How does an antibody grip a surface where greasy and charged side chains lie side by side? Covering the first kind pays, but covering the second strips away water and can be costly without a polar partner. That is the problem posed by our target, a RelE family toxin from a type II toxin-antitoxin system of Lactobacillales.

The target sequence: MYQLSWFKEAVTEYQKLDGSQKLQIKKGIARITERGMQAGKLLAKKKYDLSMCREIKMRRLGLRIVFKQNNQAIQIIDIVCVGKRSDEAVYEQAAKLLGLLP

The starting antibody Fv: VH: QVQLVQSGAEVKKPGASVKVSCKASGYTFLDDLMNWMRQAPGQGLEWMGWINPEFGFATYADKFQGRVTFTLDTSISTAYMELSRLRSDDTAVYYCAREKDSDYTFDMYWGQGTLVTVSS VL: DVVMTQSPLSLPVTLGQPASISCRSSQSVPIKYGKTQLHWYLQKPGQSPQLLIYLVSNRASGVPDRFSGSGSGTDFTLKISRVEAEDVGVYYCMQDSSNSKTFGQGTKLEIK

The two are predicted to dock like this:
């Protein structure tokens, strides 16, 4: 089982979701806790180098979870952002929180 | 008026656990992160982590991973910090602190501190 | 982990004279919404720490205007234009990120 380290911005995003969206995010979080980085797919290279990140995409609700390996401990997974976003908005938010925006 | 009232001083032996409580009042407990810090005698401040009271999401500082657990009782607006497998160098004053953060502001209000002494 | 290094660690000052405290980060301090996430605390003797300066240069409520903060990137400075007796204590810088906080070692200000 993996431990989670939440970005506080991701917690704020989670708080804004409705009940059914929160339930779906919790299911994705449980999968990350069980499987670690293998719970999601590598983010495609775009405008920003997000190769350290993976995502769980919930297409029916347009929900995303972006997560990465913790820099200091293998058993820890950082939760970078969660919420309803287009592909471009998710990549921009993740890049912003990881200090990759110019 | 914000208040954070912590549990009283504790004396523990090495290998034991300690659980410090932090009762909040004067703000909406679920809205703001609860941080935990410590300060060894004559030493500087160390951040231990935070917990979000609404959902119990926590983040722990790397040094304390695997030994510290944050919990809540939201019905009485109380946060808890439990530190296990205590060592003598865990002797410190432990603080809870409410963090209010926004786009343009930052505020942190600290409890009075709880002395935990670890000695054989 | 980010390391925050303060200088000096001990700062004896004559009443009425200026004081300056440096804080250096091992990595660029995070920026959120255009605001650098660096804060300063004062811990007076026998008290809990209290916020002094937030987001590099903003004084917390009740903090006199003789306190000012500046800096960017990895280098930050707290200045006291004229030290008063009530300024005695230990000053800490703190770097705030999305999932960690790191304090400097502290600077003990004393009246000589």
């Amino acid at each position: 089982m993996y431990q989670l380290s939440w970005f506080k911005e991701a917690v704020t995003e989670y708080q804004k979701l409705d009940g059914s969206q929160k339930l779906q995010i919790k299911k994705g979080i449980a999968r990350i806790t069980e499987r670690g980085m293998q719970a999601g797919k590598l983010l495609a290279k775009k405008k920003y180098d997000l190769s350290m990140c993976r995502e769980i995409k919930m297409r029916r609700l347009g929900l995303r979870i972006v997560f990465k390996q913790n820099n200091q401990a293998i058993q820890i997974i950082d939760i970078v952002c969660v919420g309803k976003r287009s592909d471009e908005a998710v990549y921009e938010q993740a890049a912003k929180l990881l200090g990759l925006l110019p | 008026q914000v208040q954070l009232v912590q549990s009283g001083a504790e004396v523990k032996k090495p290998g034991a656990s300690v659980k410090v409580s932090c009762k909040a009042s004067g703000y909406t407990f679920l809205d703001d992160l609860m941080n935990w810090m410590r300060q060894a005698p004559g030493q500087g401040l160390e951040w231990m982590g935070w917990i979000n009271p609404e959902f119990g999401f926590a983040t722990y500082a790397d040094k304390f991973q695997g030994r510290v657990t944050f919990t809540l009782d939201t019905s009485i607006s109380t946060a808890y910090m439990e530190l296990s497998r205590l060592r003598s160098d865990d002797t410190a004053v432990y603080y809870c602190a409410r963090e209010k953060d926004s786009d343009y502001t930052f505020d942190m209000y600290w409890g009075q501190g709880t002395l935990v002494t670890v000695s054989s | 982990d980010v390391v925050m290094t303060q200088s000096p660690l001990s700062l004896p000052v004559t009443l009425g004279q200026p004081a300056s405290i440096s804080c250096r980060s091992s990595q660029s301090v995070p920026i959120k919404y255009g605001k650098t996430q660096l804060h300063w605390y004062l811990q007076k003797p026998g008290q809990s720490p209290q916020l002094l300066i937030y987001l590099v240069s903003n004084r917390a409520s009740g903090v006199p205007d003789r306190f000012s903060g500046s800096g960017s990137g990895t280098d930050f400075t707290l200045k006291i234009s004229r030290v008063e007796a009530e300024d005695v204590g230990v000053y800490y810088c703190m770097q705030d990120s999305s999932n960690s906080k790191t304090f400097g070692q502290g600077t003990k200000l004393e009246i000589k």

Every verdict on binding here, like every structure, is computed rather than measured. Antibody residues carry H: or L: for heavy or light chain, and target residues have no prefix. Numbering runs sequentially along each chain, following no antibody scheme.

At the start, CDR-H2 lays aromatic rings against W6, V11 and Y14. Nearby, K8 forms salt bridges with H:E99, H:D101 and L:D96, while the light chain also meets F7 and E9. We build each trial on the best design so far and compare it with that design.

We begin with L:S98T, in CDR-L3, and get a large predicted loss. The serine rests against F7, pairs its backbone with that of K8 and hydrogen-bonds to E9. With threonine, the antibody cannot be placed reliably. Since the hydroxyl survives, the likely trouble is an added methyl group in tight quarters.

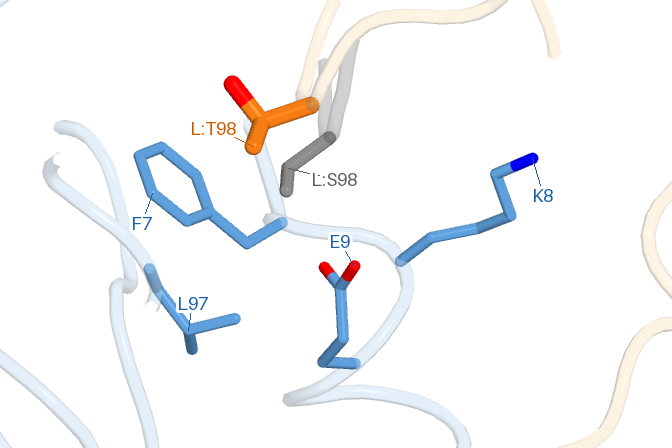
L:S98T beside target F7, K8 and E9, with the old side chain gray, the new one orange and target residues blue. Each close-up shows one of several predicted models, with close polar atoms joined by dashes; the text follows the consensus of the predictions, so the two can differ.

Trial 2 is H:W50I, in CDR-H2, which underperforms badly in silico. Tryptophan spans W6, K8 and V11, whereas the isoleucine variant yields no trustworthy arrangement. A compact, branched side chain probably cannot stand in for that broad, flat ring.

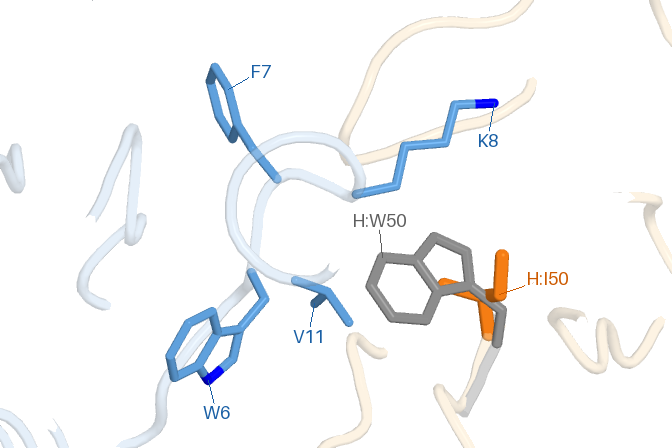
H:W50I laid onto the earlier pose, with target W6, F7, K8 and V11.

With H:D101P, in CDR-H3, the modelled interface improves. Aspartate's salt bridge to K8 goes, while proline lies against V11 and its backbone hydrogen-bonds to T12. The antibody also shifts: H:W50 leaves W6 and V11, and H:N52 leaves V11, but H:E54 gains packing and a hydrogen bond with Y14, plus a salt bridge to K26. The benefit may come as much from this reseating as from proline's nonpolar ring. We carry it forward.

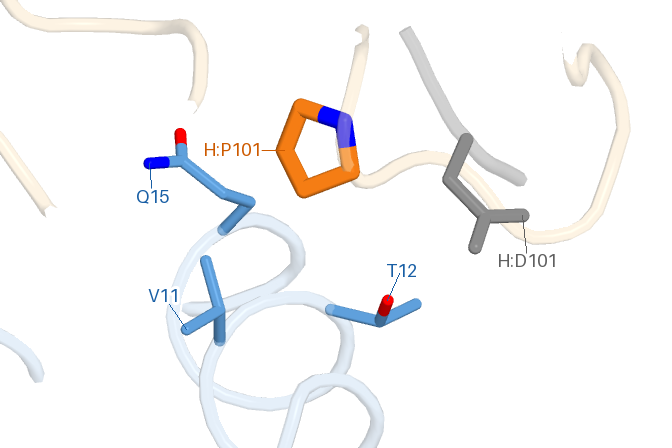
H:D101P near target V11, T12 and Q15, with the old binder laid onto the new pose.

Trial 4, H:E54L + H:E99D, is predicted to be very harmful. Leucine still leans on Y14 but can make neither the hydrogen bond to it nor the bridge to K26. In CDR-H3, the shorter aspartate only grazes K8. Both mutations remove a charge pair, so we cannot divide the blame.

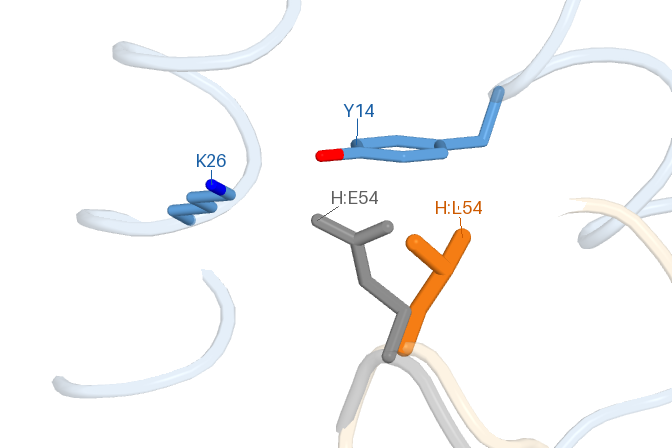
H:E54L with target Y14 and K26.

Next comes H:F55R + H:D103N, and the modelled interface deteriorates. Phenylalanine nestles among W6, Y14, K26 and I29, where arginine finds no lasting partner. Position H:103 goes from no settled contact to brushing E9. The pose shifts, restoring the earlier packing of H:W50 and H:N52 but parting H:F57 from target L4 and costing H:E54 its polar bonds. Losing the ring is the likelier cause, though it is not isolated here.

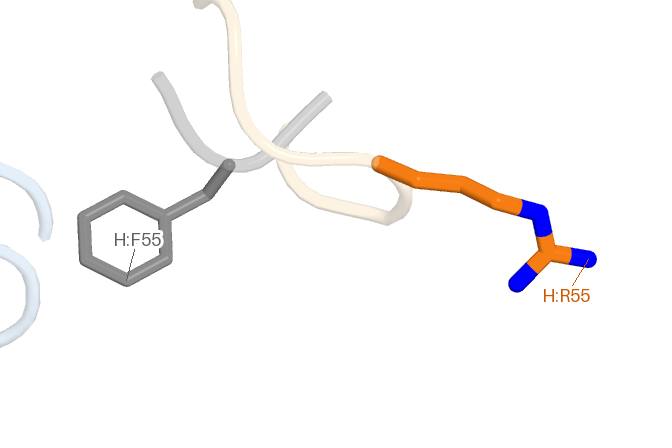
H:F55R, with the old binder laid onto the new pose and no target residue close enough to draw.

Trial 6, H:F57L in CDR-H2, brings a predicted loss. The ring touches target L4, W6 and I29, and leucine keeps the two strand residues but falls short of I29. That is the visible difference, though it need not be the cause.

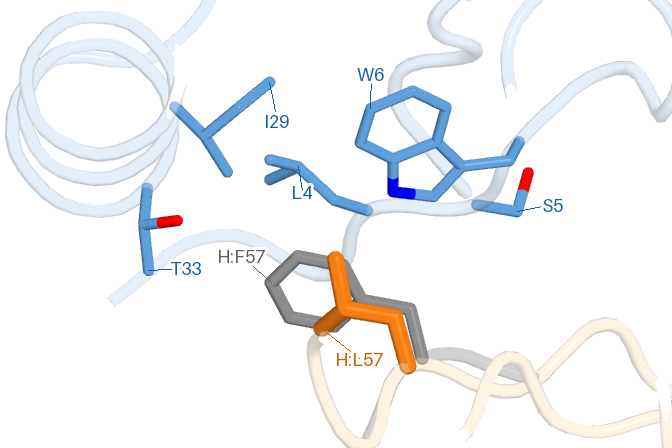
H:F57L among target L4, S5, W6, I29 and T33.

Now H:F55D: the predicted loss is severe. The packing against W6, Y14, K26 and I29 gives way to a complex too uncertain to interpret. With arginine's result, this suggests that the patch favors a hydrophobic partner over a charge of either sign, despite its lysine.

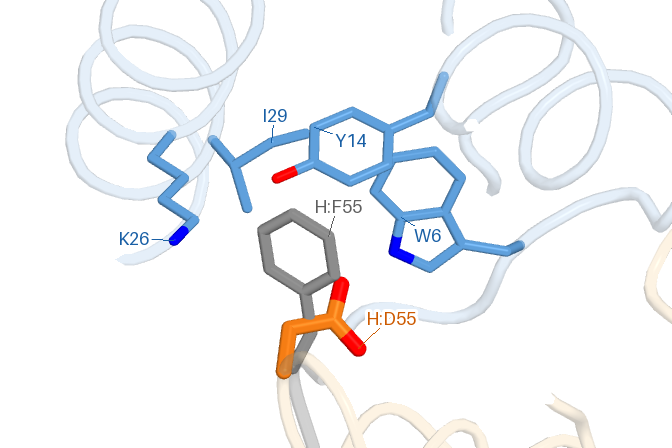
H:F55D laid onto the earlier pose, beside target W6, Y14, K26 and I29.

In trial 8, H:E54W underperforms in silico. Like leucine, tryptophan keeps contact with Y14 while giving up the hydrogen bond and the K26 salt bridge. Its neighbour H:F55 also loses I29. Bulk appears to be a poor substitute for glutamate's polar bonds.

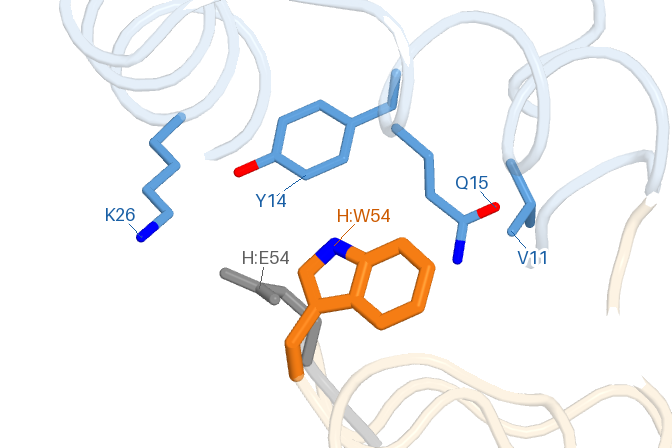
H:E54W with target V11, Y14, Q15 and K26.

H:D103S is predicted to be harmless, but no better. In this design the aspartate has no persistent partner, and serine adds a hydrogen bond to E9. Such a bond may merely replace one to water. We keep aspartate.

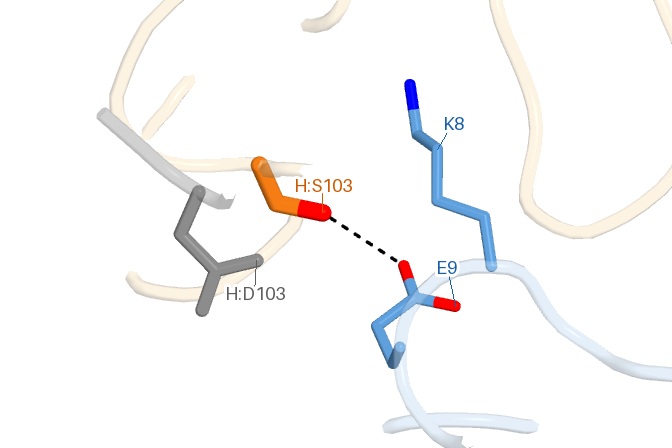
H:D103S near target K8 and E9, with the old binder laid onto the new pose.

Trial 10, L:D96S in CDR-L3, leaves the prediction about level. The salt bridge to K8 disappears, and serine puts nothing steady in its place. Perhaps H:E99 is partner enough for that lysine. The mutation is not retained.

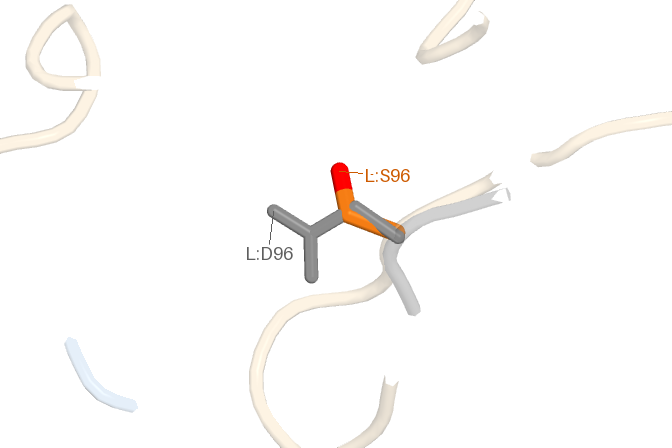
L:D96S, with the old binder laid onto the new pose and no target residue within drawing range.

With H:T59S, the modelled interface neither improves nor deteriorates. This CDR-H2 threonine skims S5 and W6, and serine skims S5 and Q72. Elsewhere, H:N52 meets W6 and the H:Y60 backbone hydrogen-bonds to Q72, without net benefit. Threonine stays.

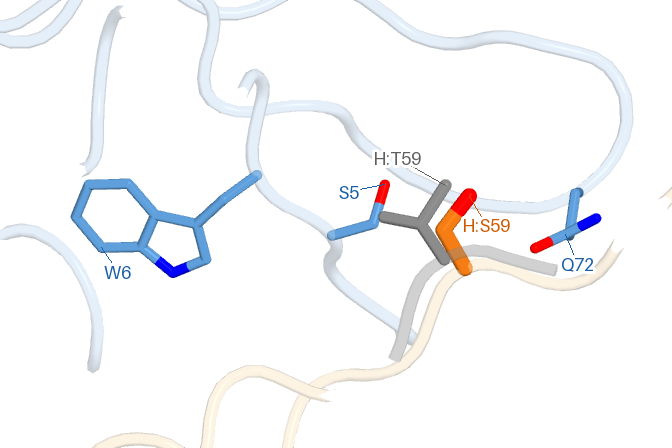
H:T59S beside target S5, W6 and Q72.

Trial 12 is H:F57S, and it outperforms the best design so far in silico. Phenylalanine's packing on target L4, W6 and I29 is replaced by glancing contact with L4, S5 and W6. The contacts do not explain this gain. Notice, too, that serine gives up more than leucine does, so lost packing alone cannot account for leucine's result. Serine joins H:D101P in the design.

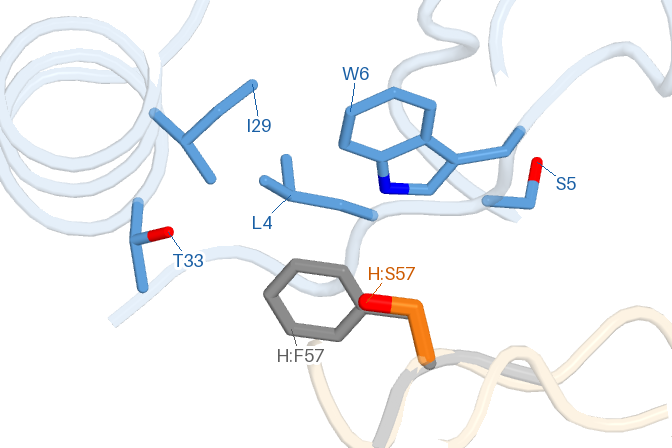
H:F57S among target L4, S5, W6, I29 and T33.

L:S98D + L:N99Y is predicted to be harmful. Aspartate keeps the F7 contact and the backbone pairing with K8, and hydrogen-bonds to the backbone of E9, but it puts a negative charge beside that glutamate. Tyrosine lies against F7 as asparagine does, and L:Y33 gains a hydrogen bond to E9. Repulsion plausibly outweighs the additions, although the bulkier residue at L:99 could contribute.

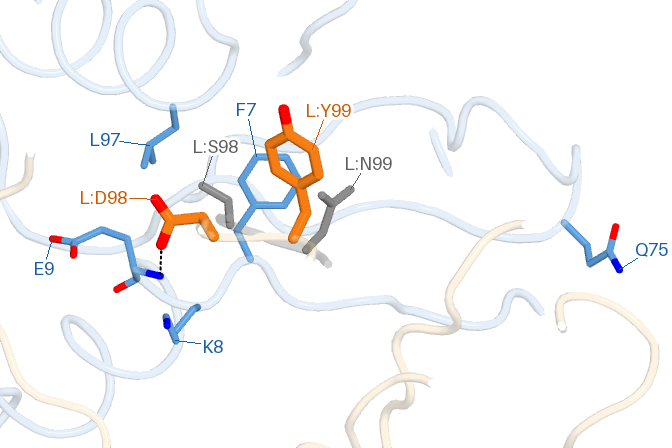
L:S98D + L:N99Y with target F7, K8, E9, Q75 and L97.

Trial 14 combines H:D31K + H:D103P, for a predicted loss. In CDR-H1, packing against Q15 becomes a backbone hydrogen bond. H:D103, which in the current design sits near E13 and forms a salt bridge with K16, loses touch with the target as proline. H:N52 gains V11 and L:K32 gains target L97, but H:E54 loses its bonds to Y14 and K26, and H:F55 leaves K26. The broken charge pairs may be the cost, with neither mutation singled out.

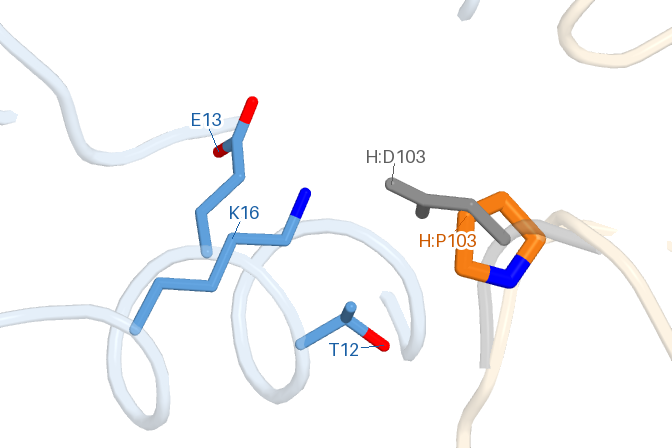
H:D103P near target T12, E13 and K16.

Under H:S57R + H:S102T, the modelled interface deteriorates sharply. Arginine, for all its length, merely brushes target L4, W6 and T33, doing little more than serine. In CDR-H3, threonine loses the backbone hydrogen bond to T12. Either a charge beside nonpolar residues or a disturbed loop could be responsible.

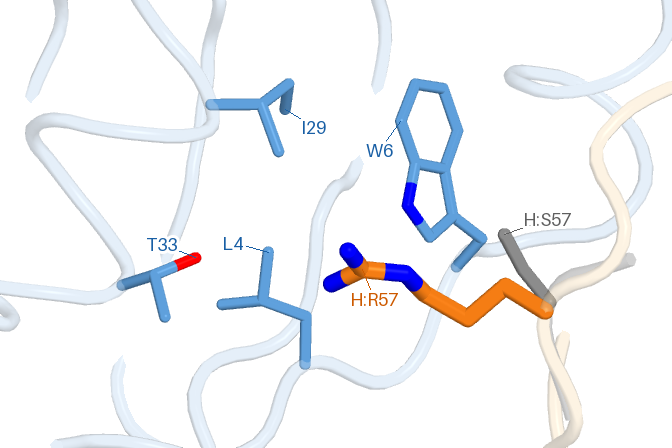
H:S57R near target L4, W6, I29 and T33, with the old binder laid onto the new pose.

Trial 16, H:E99Y + H:P101H, is roughly neutral in silico. Tyrosine replaces the K8 salt bridge with packing. Histidine trades proline's packing on V11 and T12 for Q15 and a backbone hydrogen bond to T12, while L:Y33 reaches Q93. An acid at H:99 thus seems dispensable in this combination, though gains and losses may be cancelling. We keep neither mutation.

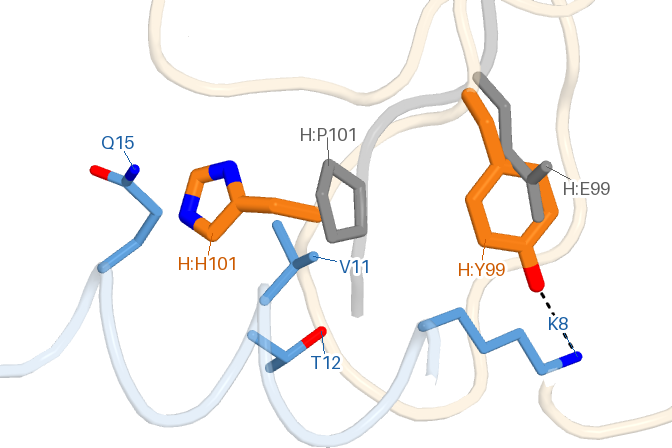
H:E99Y + H:P101H with target K8, V11, T12 and Q15.

H:D31N + L:S98F produces a steep predicted loss. Asparagine retains only a trace of the Q15 contact. Phenylalanine abandons serine's hold on F7, K8 and E9 and just grazes G99. Given the threonine result, crowding at L:98 is the natural suspect.

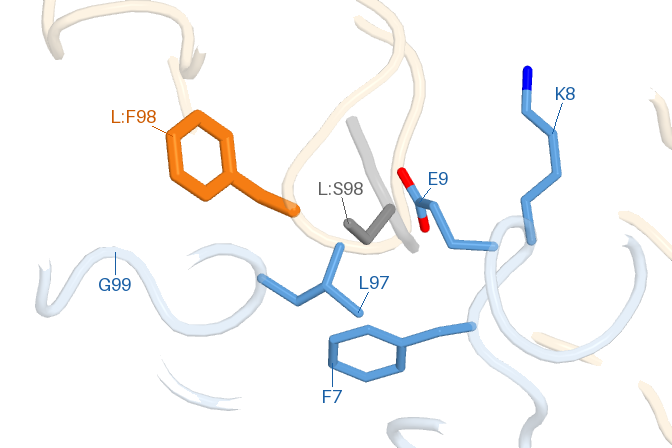
L:S98F with target F7, K8, E9, L97 and G99.

Trial 18, H:D32Y + H:N52V, is predicted to be helpful. At H:32, in CDR-H1, neither residue holds a contact with the target. At H:52, asparagine's faint touch on W6 and V11 becomes proper packing with valine, and elsewhere H:D31 gains a backbone hydrogen bond to Q15. Matching nonpolar surfaces is an appealing explanation, but tyrosine might help indirectly. Both are kept.

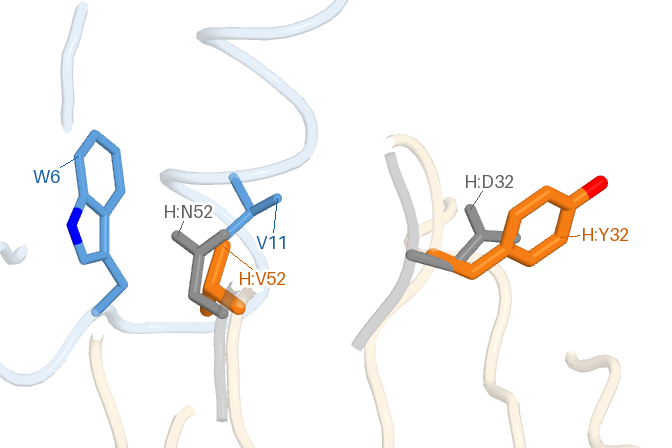
H:D32Y + H:N52V with target W6 and V11.

The best design overall therefore carries H:D32Y + H:N52V + H:F57S + H:D101P. It far outperforms the start in silico, and its interface is predicted with confidence.

Its sequence: VH: QVQLVQSGAEVKKPGASVKVSCKASGYTFLDYLMNWMRQAPGQGLEWMGWIVPEFGSATYADKFQGRVTFTLDTSISTAYMELSRLRSDDTAVYYCAREKPSDYTFDMYWGQGTLVTVSS VL: DVVMTQSPLSLPVTLGQPASISCRSSQSVPIKYGKTQLHWYLQKPGQSPQLLIYLVSNRASGVPDRFSGSGSGTDFTLKISRVEAEDVGVYYCMQDSSNSKTFGQGTKLEIK

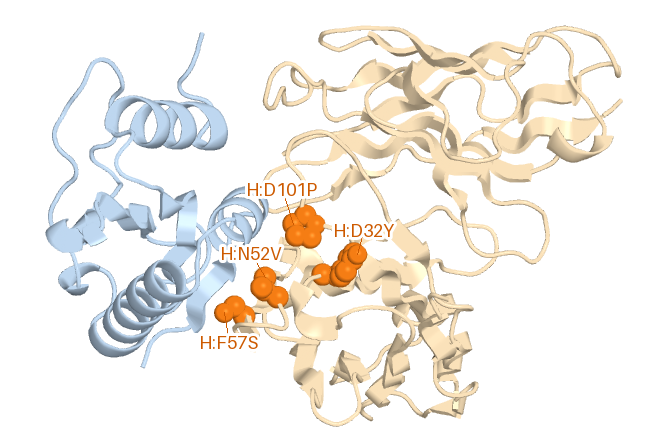
The whole final complex, with the target pale blue, the binder pale orange and side chains that differ from the start as orange spheres.

So what does this target want? The predictions favor a hydrophobic core supplied by CDR-H2: phenylalanine at H:55 against W6, Y14, K26 and I29, tryptophan at H:50 against K8, and probably valine at H:52, tested only alongside H:Y32, against W6 and V11. Proline at H:101 extends that cover over V11. At H:57, small serine is preferred to phenylalanine or leucine.

Around the core, they favor well-placed polar groups: glutamate at H:54 for Y14 and K26, and serine at L:98 for the stretch from F7 to E9. H:S102 and H:D103 add bonds to T12 and K16, though their separate worth is uncertain. H:E99 and L:D96 pair with K8, yet each is replaced in some variant without predicted cost.

What the predictions discourage is charge at H:55, shrinking H:50 to isoleucine, a hydrophobic replacement at H:54, and anything larger than serine at L:98, even by a single methyl group.